The target was the ribosomal silencing factor RsfS from Cyanophyceae.

Target sequence: MSENLPSSPTLVSNNAAKEDESKIAAMLAAEAADDRKGGDILLLDVAEVSYLADYFVIVTGFSKAQVRAIAQSIQEKLETQLQRVPRQIEGQAEGTWVLLDYGDLIVHILMSQEREFYNLEAFWGHAETIKYPLAS

Starting binder sequence: RRRFRRLLNRQSGSESSSFVHLVQRLMETLENAEEEEEEDDEDEEYIREQARYLKELLEKEKKKEDGDDEDLEEYLDDALELVDEFLER

Modelled complex:
């Protein structure tokens, strides 16, 4: 049980609760990536600027094996803690760019070269950026 | 509108399956915005910016492919045409 779950019904609306669920999923995905030492973990709150999703999570992997391990870690954590599985998974066999599409959350795990080339975070230049809290 | 759907249903032989999936998701948002646009001016600005970045993504991929995959090049050309039409509205 989460000790800080909002048990107080200062509840504004069901919309606020739904946004919290998507944010929780994005944060857990970032945590799972960090558990596998994913680099430059970035969360983008795109709910106000995109019809595509509410959150994007972008992670760097430093080998194909690590990209796959990060993808697996995210899938396991979201399934066990939120009972959520991806609607679509792409790129897992090749391992240079794995995309996990949960609908309201899209996770990108890319090797450094691919991340630099596609520069996906530039799509959402107006989005609120949340860097995952690392040692820095 | 039907052109977006034809593009979305078309299979690409590309090795970049994550790229194609992302493009397809972004193209779906353009299709949906055309159907719902008349009521939300603020979302129109963000969708238009998304279309501009989608255009950049498509152009980068087209330069990368150097012509080895004719099916992917045709897909990219078709996608670019639709994105350009959206931006001209």
């Amino acid at each position: 049980m989460s000790e800080n779950l909002p048990s107080s019904p200062t509840l504004v609306s069901n919309n606020a609760a739904k946004e919290d669920e998507s944010k929780i999923a994005a944060m857990l995905a970032a945590e799972a990536a960090d558990d596998r030492k994913g680099g430059d973990i970035l969360l983008l709150d795109v709910a106000e600027v995109s019809y595509l999703a509410d959150y994007f999570v972008i992670v760097t992997g430093f080998s194909k094996a690590q990209v796959r391990a990060i993808a697996q870690s995210i899938q396991e954590k979201l399934e066990t803690q939120l009972q959520r599985v991806p609607r679509q998974i792409e790129g897992q066999a090749e391992g240079t760019w794995v995309l996990l599409d949960y609908g309201d959350l899209i996770v990108h795990i890319l090797m450094s070269q691919e991340r630099e080339f596609y520069n996906l975070e530039a799509f959402w230049g107006h989005a609120e950026t949340i860097k995952y809290p690392l040692a820095s | 509108r039907r052109r977006f759907r034809r593009l979305l249903n078309r299979q690409s032989g590309s090795e970049s399956s994550s790229f194609v999936h992302l493009v397809q998701r972004l193209m779906e948002t353009l299709e949906n915005a055309e159907e719902e646009e008349e009521e939300d001016d603020e979302d129109e600005e963000y969708i238009r910016e998304q279309a501009r970045y989608l255009k950049e993504l498509l152009e980068k991929e087209k330069k990368k492919e150097d012509g080895d995959d004719e099916d992917l090049e045709e897909y990219l050309d078709d996608a670019l045409e639709l994105v350009d039409e959206f931006l001209e509205r």

Every structure here, and every verdict on whether a change helped, hurt or preserved binding, was computed rather than measured.

The first mutant combined Y46I, Q50D and K64R and, benchmarked against the starting design, ranked higher for predicted binding. All lay in binder helix 3. Ile46 rested against the target's Ser50 and Tyr51, where tyrosine had met Val49. Asp50 gave up glutamine's contact with target Trp124 and hydrogen-bonded to Ser50 and the Tyr51 backbone, a natural role for a short carboxylate. Arg64 kept lysine's contacts and added a salt bridge to target Glu114. The swaps shared the credit, and this mutant became the template.

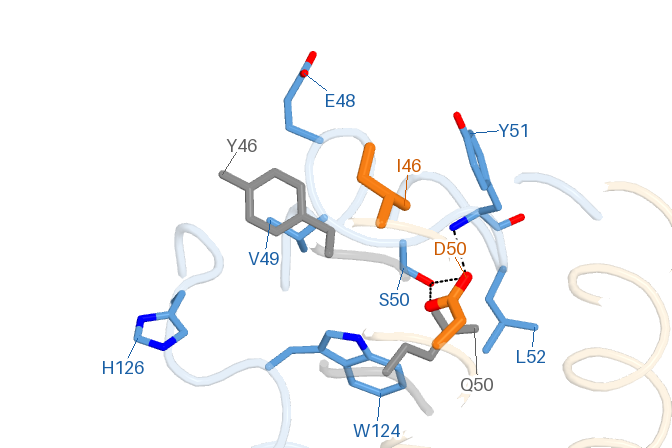
Q50D and Y46I beside target Val49, Ser50, Tyr51 and Trp124, with old side chains gray, new ones orange and target residues blue. Throughout, dashed lines are the polar contacts of just the one model drawn; the description keeps to bonds found in a majority of the models.

R25M with E56D was evaluated next, and the computed call was unfavorable. In helix 2, Arg25 had formed a salt bridge with target Asp101 and a hydrogen bond to the Leu52 backbone. Methionine offered only nonpolar contact with Leu52 and Ile106, probably a poor exchange. Asp56 also lost glutamate's faint touch on target Phe123.

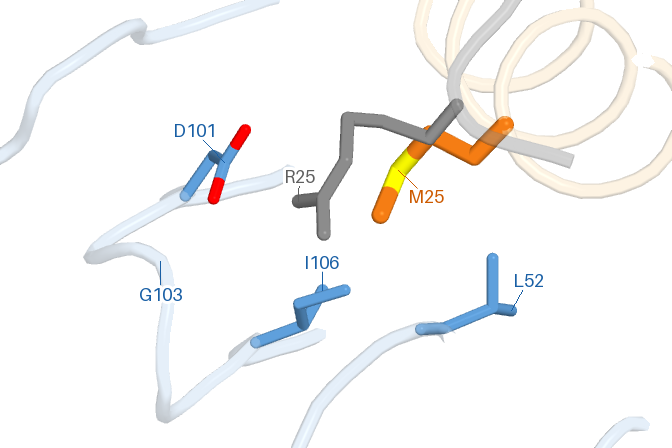
R25M near target Leu52, Asp101 and Ile106.

The S17A and R52E mutant was predicted to leave the binder about as able to bind, so the template stayed. Ala17, in a loop, sat closer against target Glu90, while the binder's Ser16 lost its hydrogen bond to that residue. Glu52 just grazed target Phe123, where arginine had made no lasting contact.

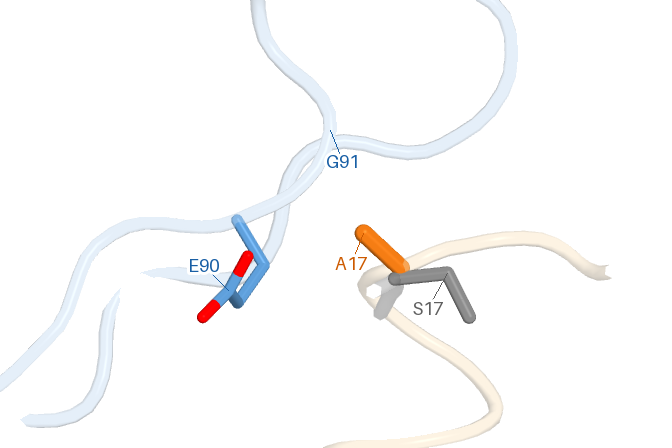
S17A near target Glu90 and Gly91.

Here is what T29A with E49Y did in the model: it kept affinity about unchanged. Tyr49, replacing a glutamate at the interface's edge, hydrogen-bonded to the target's Phe123 backbone and lay against Phe123, Trp124 and His126. Ala29, however, lost most of threonine's contact with target Tyr51. Gain and loss may have cancelled, and neither swap was kept.

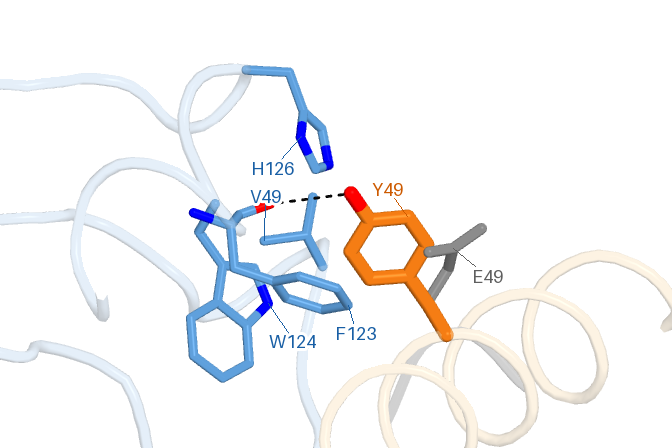
E49Y near target Phe123, Trp124 and His126.

Against the template, the I46T, E49F and D50H mutant ranked far lower for predicted binding. It could not be placed on the target reliably, so its contacts were unknown. Replacing both Ile46 and Asp50 may have undone the hold on target Ser50 and Tyr51, but Phe49 could not be excluded as a cause.

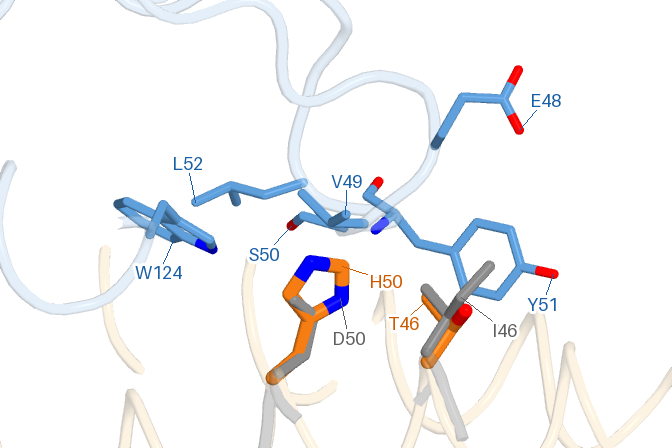
D50H and I46T, laid onto the template's pose, near target Ser50 and Tyr51.

For R25M paired with K60P, the predicted effect on binding was unfavorable. Met25 again forfeited the salt bridge to target Asp101, meeting only Ile106. Pro60 still touched target Phe117 but lost lysine's hydrogen bonds to the backbone of Phe117 and Tyr118. Proline also tends to disrupt helices, so either swap could have been costly.

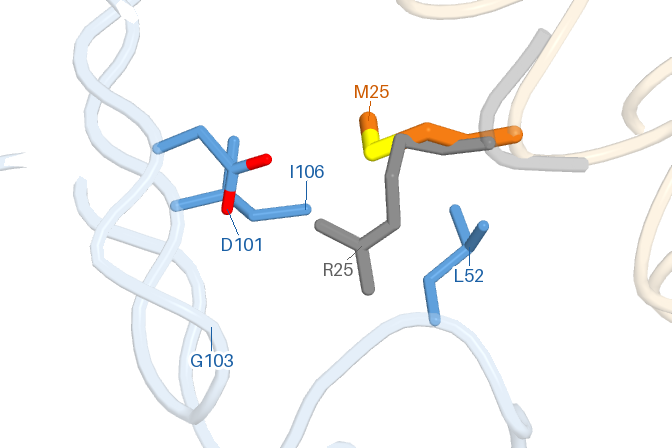
R25M beside target Leu52, Asp101 and Ile106.

S18N with R64A was expected to leave the binder less able to bind. Ser18, in helix 2, had hydrogen-bonded to the target backbone at Glu90, Trp97 and Leu99. The larger asparagine kept only the Trp97 bond, and binder Phe19 lost contact with target Trp97 and Tyr118. Ala64 still met target Phe117 but could not bond to Glu114 or Tyr118.

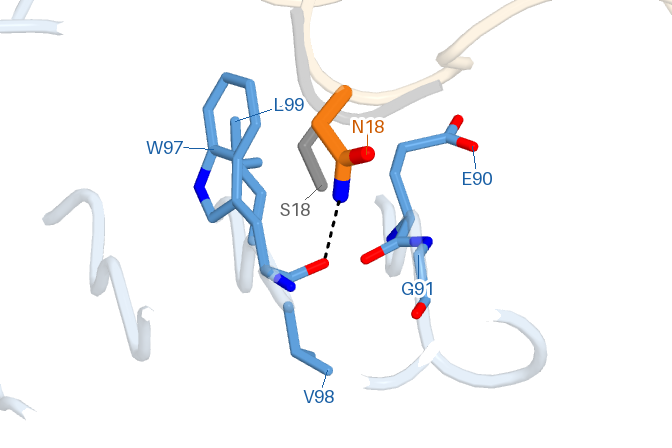
S18N near target Glu90, Trp97 and Leu99.

Together, S16H, S18A and H21Y left modelled affinity about where it was, and were not retained. His16 lost serine's hydrogen bond to target Glu90, and Ala18 gave up its backbone bonds while staying against Trp97 and Leu99. Tyr21, another ring with a polar group, preserved histidine's bond to target Asp101 and added closer contact there, perhaps compensating.

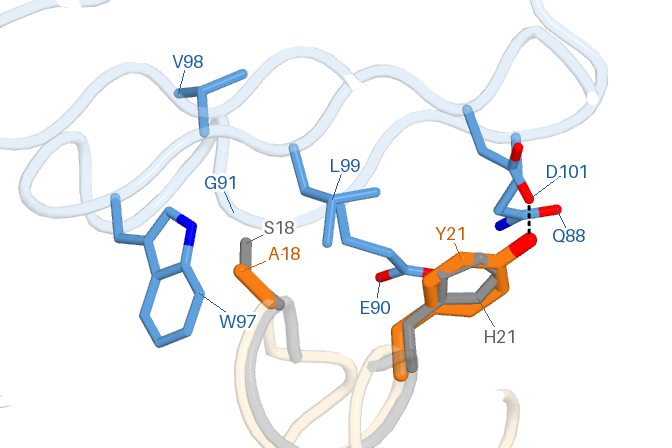
H21Y and S18A near target Gln88, Glu90, Trp97, Leu99 and Asp101.

Compared with the template, the S14P mutant ranked higher for predicted binding and took its place. Neither serine nor proline at this loop position made lasting contact with the target, so contacts did not explain the gain. Proline may have stiffened the loop leading into helix 2.

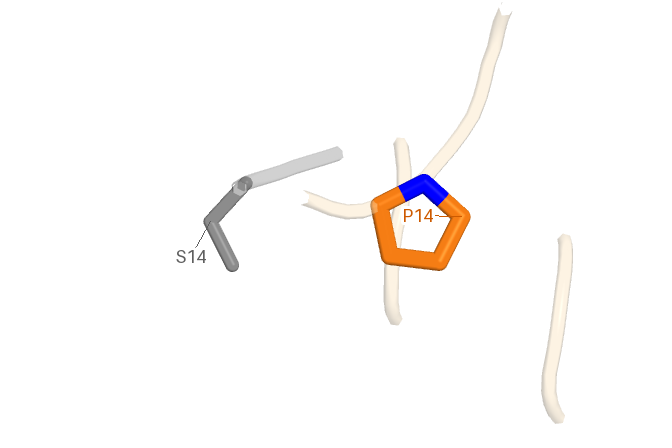
S14P, with the old binder laid onto the new pose and no target residue close enough to draw.

S18H, D43N and R64L were evaluated together, and the computed call was strongly unfavorable. His18 stayed against target Trp97 and Leu99 without serine's backbone bonds, plausibly being too bulky to sit well there. Leu64 lost the salt bridge to target Glu114. Asn43 preserved aspartate's hydrogen bond to target Tyr51, making it the least likely culprit.

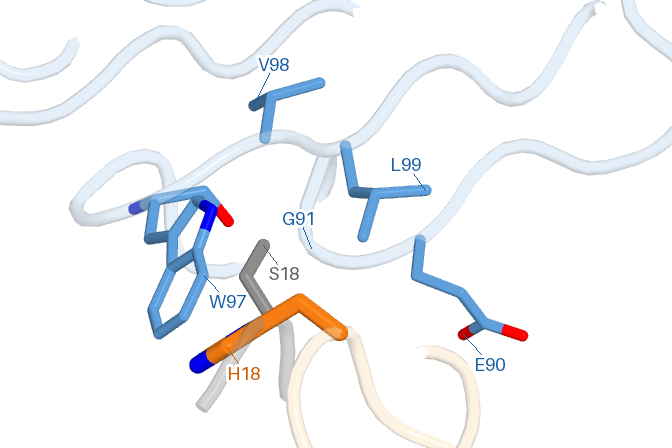
S18H near target Glu90, Trp97 and Leu99.

The S16Q mutant was predicted to be about as able to bind as the template, which stayed. Glutamine only brushed target Glu90, suggesting that serine's hydrogen bond from this loop was worth little.

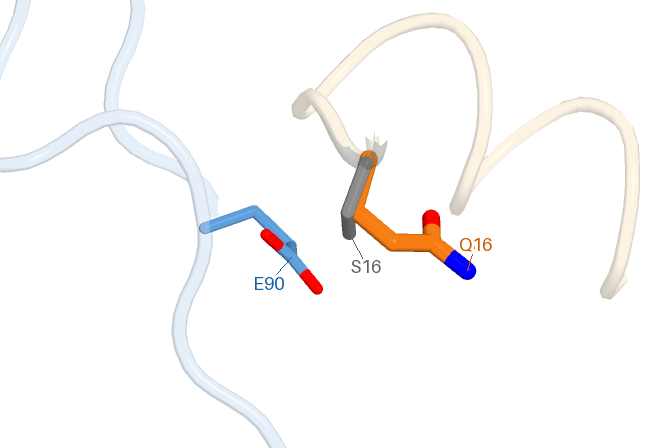
S16Q beside target Glu90.

In the model, S16D with Y53Q also kept affinity about unchanged and was set aside. Asp16 put a negative charge near the target's negative Glu90, normally a liability. Gln53 kept tyrosine's contact with target Phe123 and Trp124 and added a hydrogen bond to the Phe123 backbone, so an aromatic ring seemed unnecessary there.

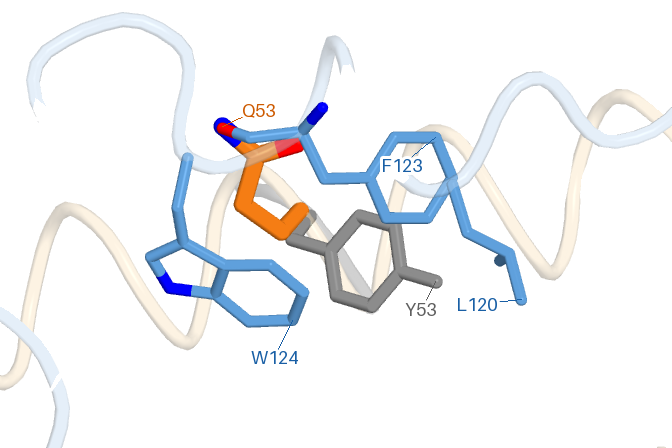
Y53Q near target Leu120, Phe123 and Trp124.

Benchmarked against the template, the E49Y and Y53I mutant ranked higher for predicted binding and was carried forward. Where glutamate had made no lasting contact, Tyr49 bonded to the target's Phe123 backbone and lay against His126. Ile53 maintained contact with target Phe123 and Trp124, though Lys60 lost its bond to the Tyr118 backbone. E49Y had been neutral alongside T29A, so the gain may have depended on keeping Thr29 or on the smaller neighbor at 53.

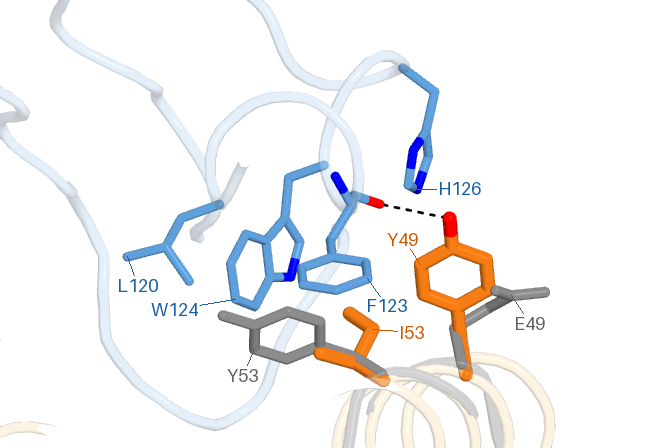
Y53I and E49Y near target Phe123, Trp124 and His126.

For S17A with S18A, the computed call was unfavorable. Ala17 only skimmed target Glu90 and Gly91, while Ala18 lost serine's backbone bonds and its contact with Leu99. Each swap had appeared in a neutral mutant, so the cost seemed to depend on context.

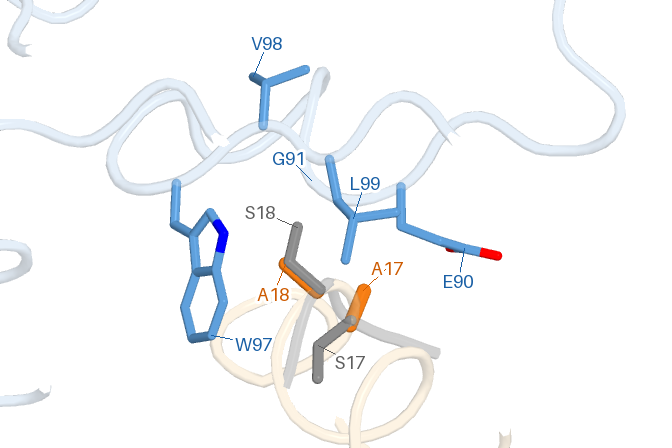
S18A and S17A near target Glu90, Gly91, Trp97 and Leu99.

E56D, L57I and E61I were expected to leave the binder less able to bind. Asp56 and Ile57 still met target Phe123, but Ile61 could not replace glutamate's hydrogen bond to target Tyr118. Helix 2 also lost contacts with target Leu52, Leu99 and Tyr118. Isoleucine and aspartate suit helices less well than the residues they replaced, which may have unsettled the fit.

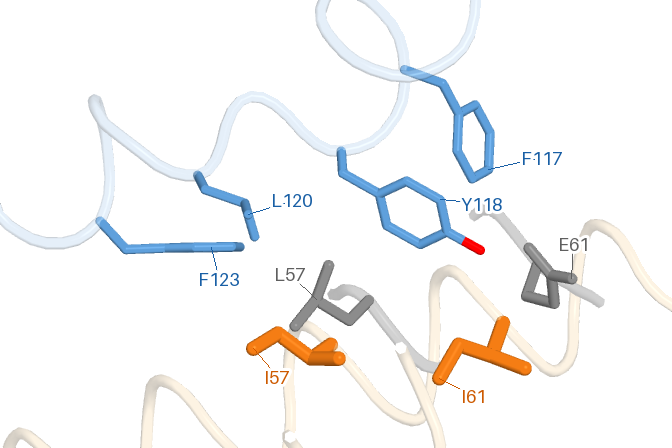
L57I and E61I near target Phe117, Tyr118 and Phe123.

S18A, L22F and D43V together kept modelled affinity about unchanged and were not adopted. Phe22 left leucine's contact with target Trp97, kept His108, and reached Leu52, Phe56, Leu99, Ile106 and Trp124. That broader nonpolar contact may have offset the hydrogen bonds lost by Ala18 and by Val43, which now simply leaned on target Tyr51.

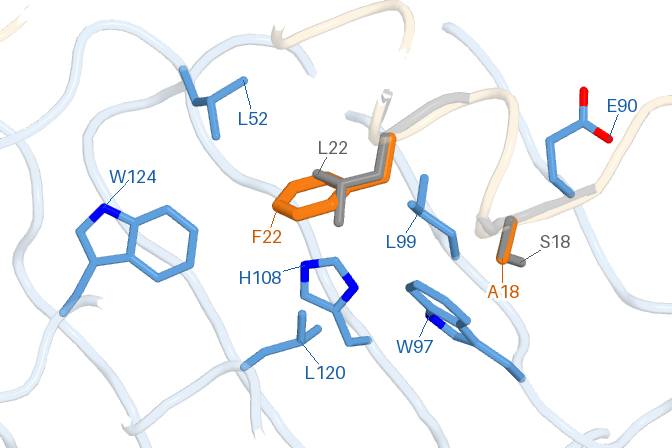
L22F and S18A near target Leu52, Trp97, Leu99, His108 and Trp124.

The best design overall carried S14P, Y46I, E49Y, Q50D, Y53I and K64R. It ranked far above the start for predicted binding, with a confidently modelled interface.

Final binder sequence: RRRFRRLLNRQSGPESSSFVHLVQRLMETLENAEEEEEEDDEDEEIIRYDARILKELLEKEKKREDGDDEDLEEYLDDALELVDEFLER

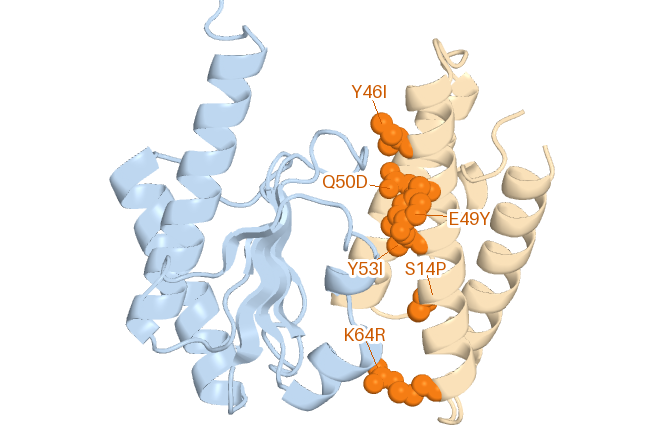
The final complex, with the target pale blue, the binder pale orange and side chains that differ from the start as orange spheres.

For this target, the predictions favored nonpolar contact bordered by well-placed polar groups. On binder helix 2, that meant a small residue at 18, preferably serine, against the target's Glu90, Trp97 and Leu99, and hydrophobic residues at 19 and 22 against Trp97. A polar ring at 21 and arginine at 25 engaged target Asp101. Proline was favored at 14 in the preceding loop, while 16 was tolerant.

On helix 3, the predictions favored Ile46 and Asp50 at the target's Ser50 and Tyr51, tyrosine at 49 by the Phe123 backbone, and Ile53 and Leu57 against its ring. Lys60, Glu61 and Arg64 supplied polar bonds to the target's Glu114, Phe117 and Tyr118.

The predictions argued against larger side chains at 18, proline at 60, nonpolar replacements at 25, 61 or 64, and giving up Ile46 and Asp50 together. Each of those warnings came from combined swaps, so the cost of any one alone remained uncertain.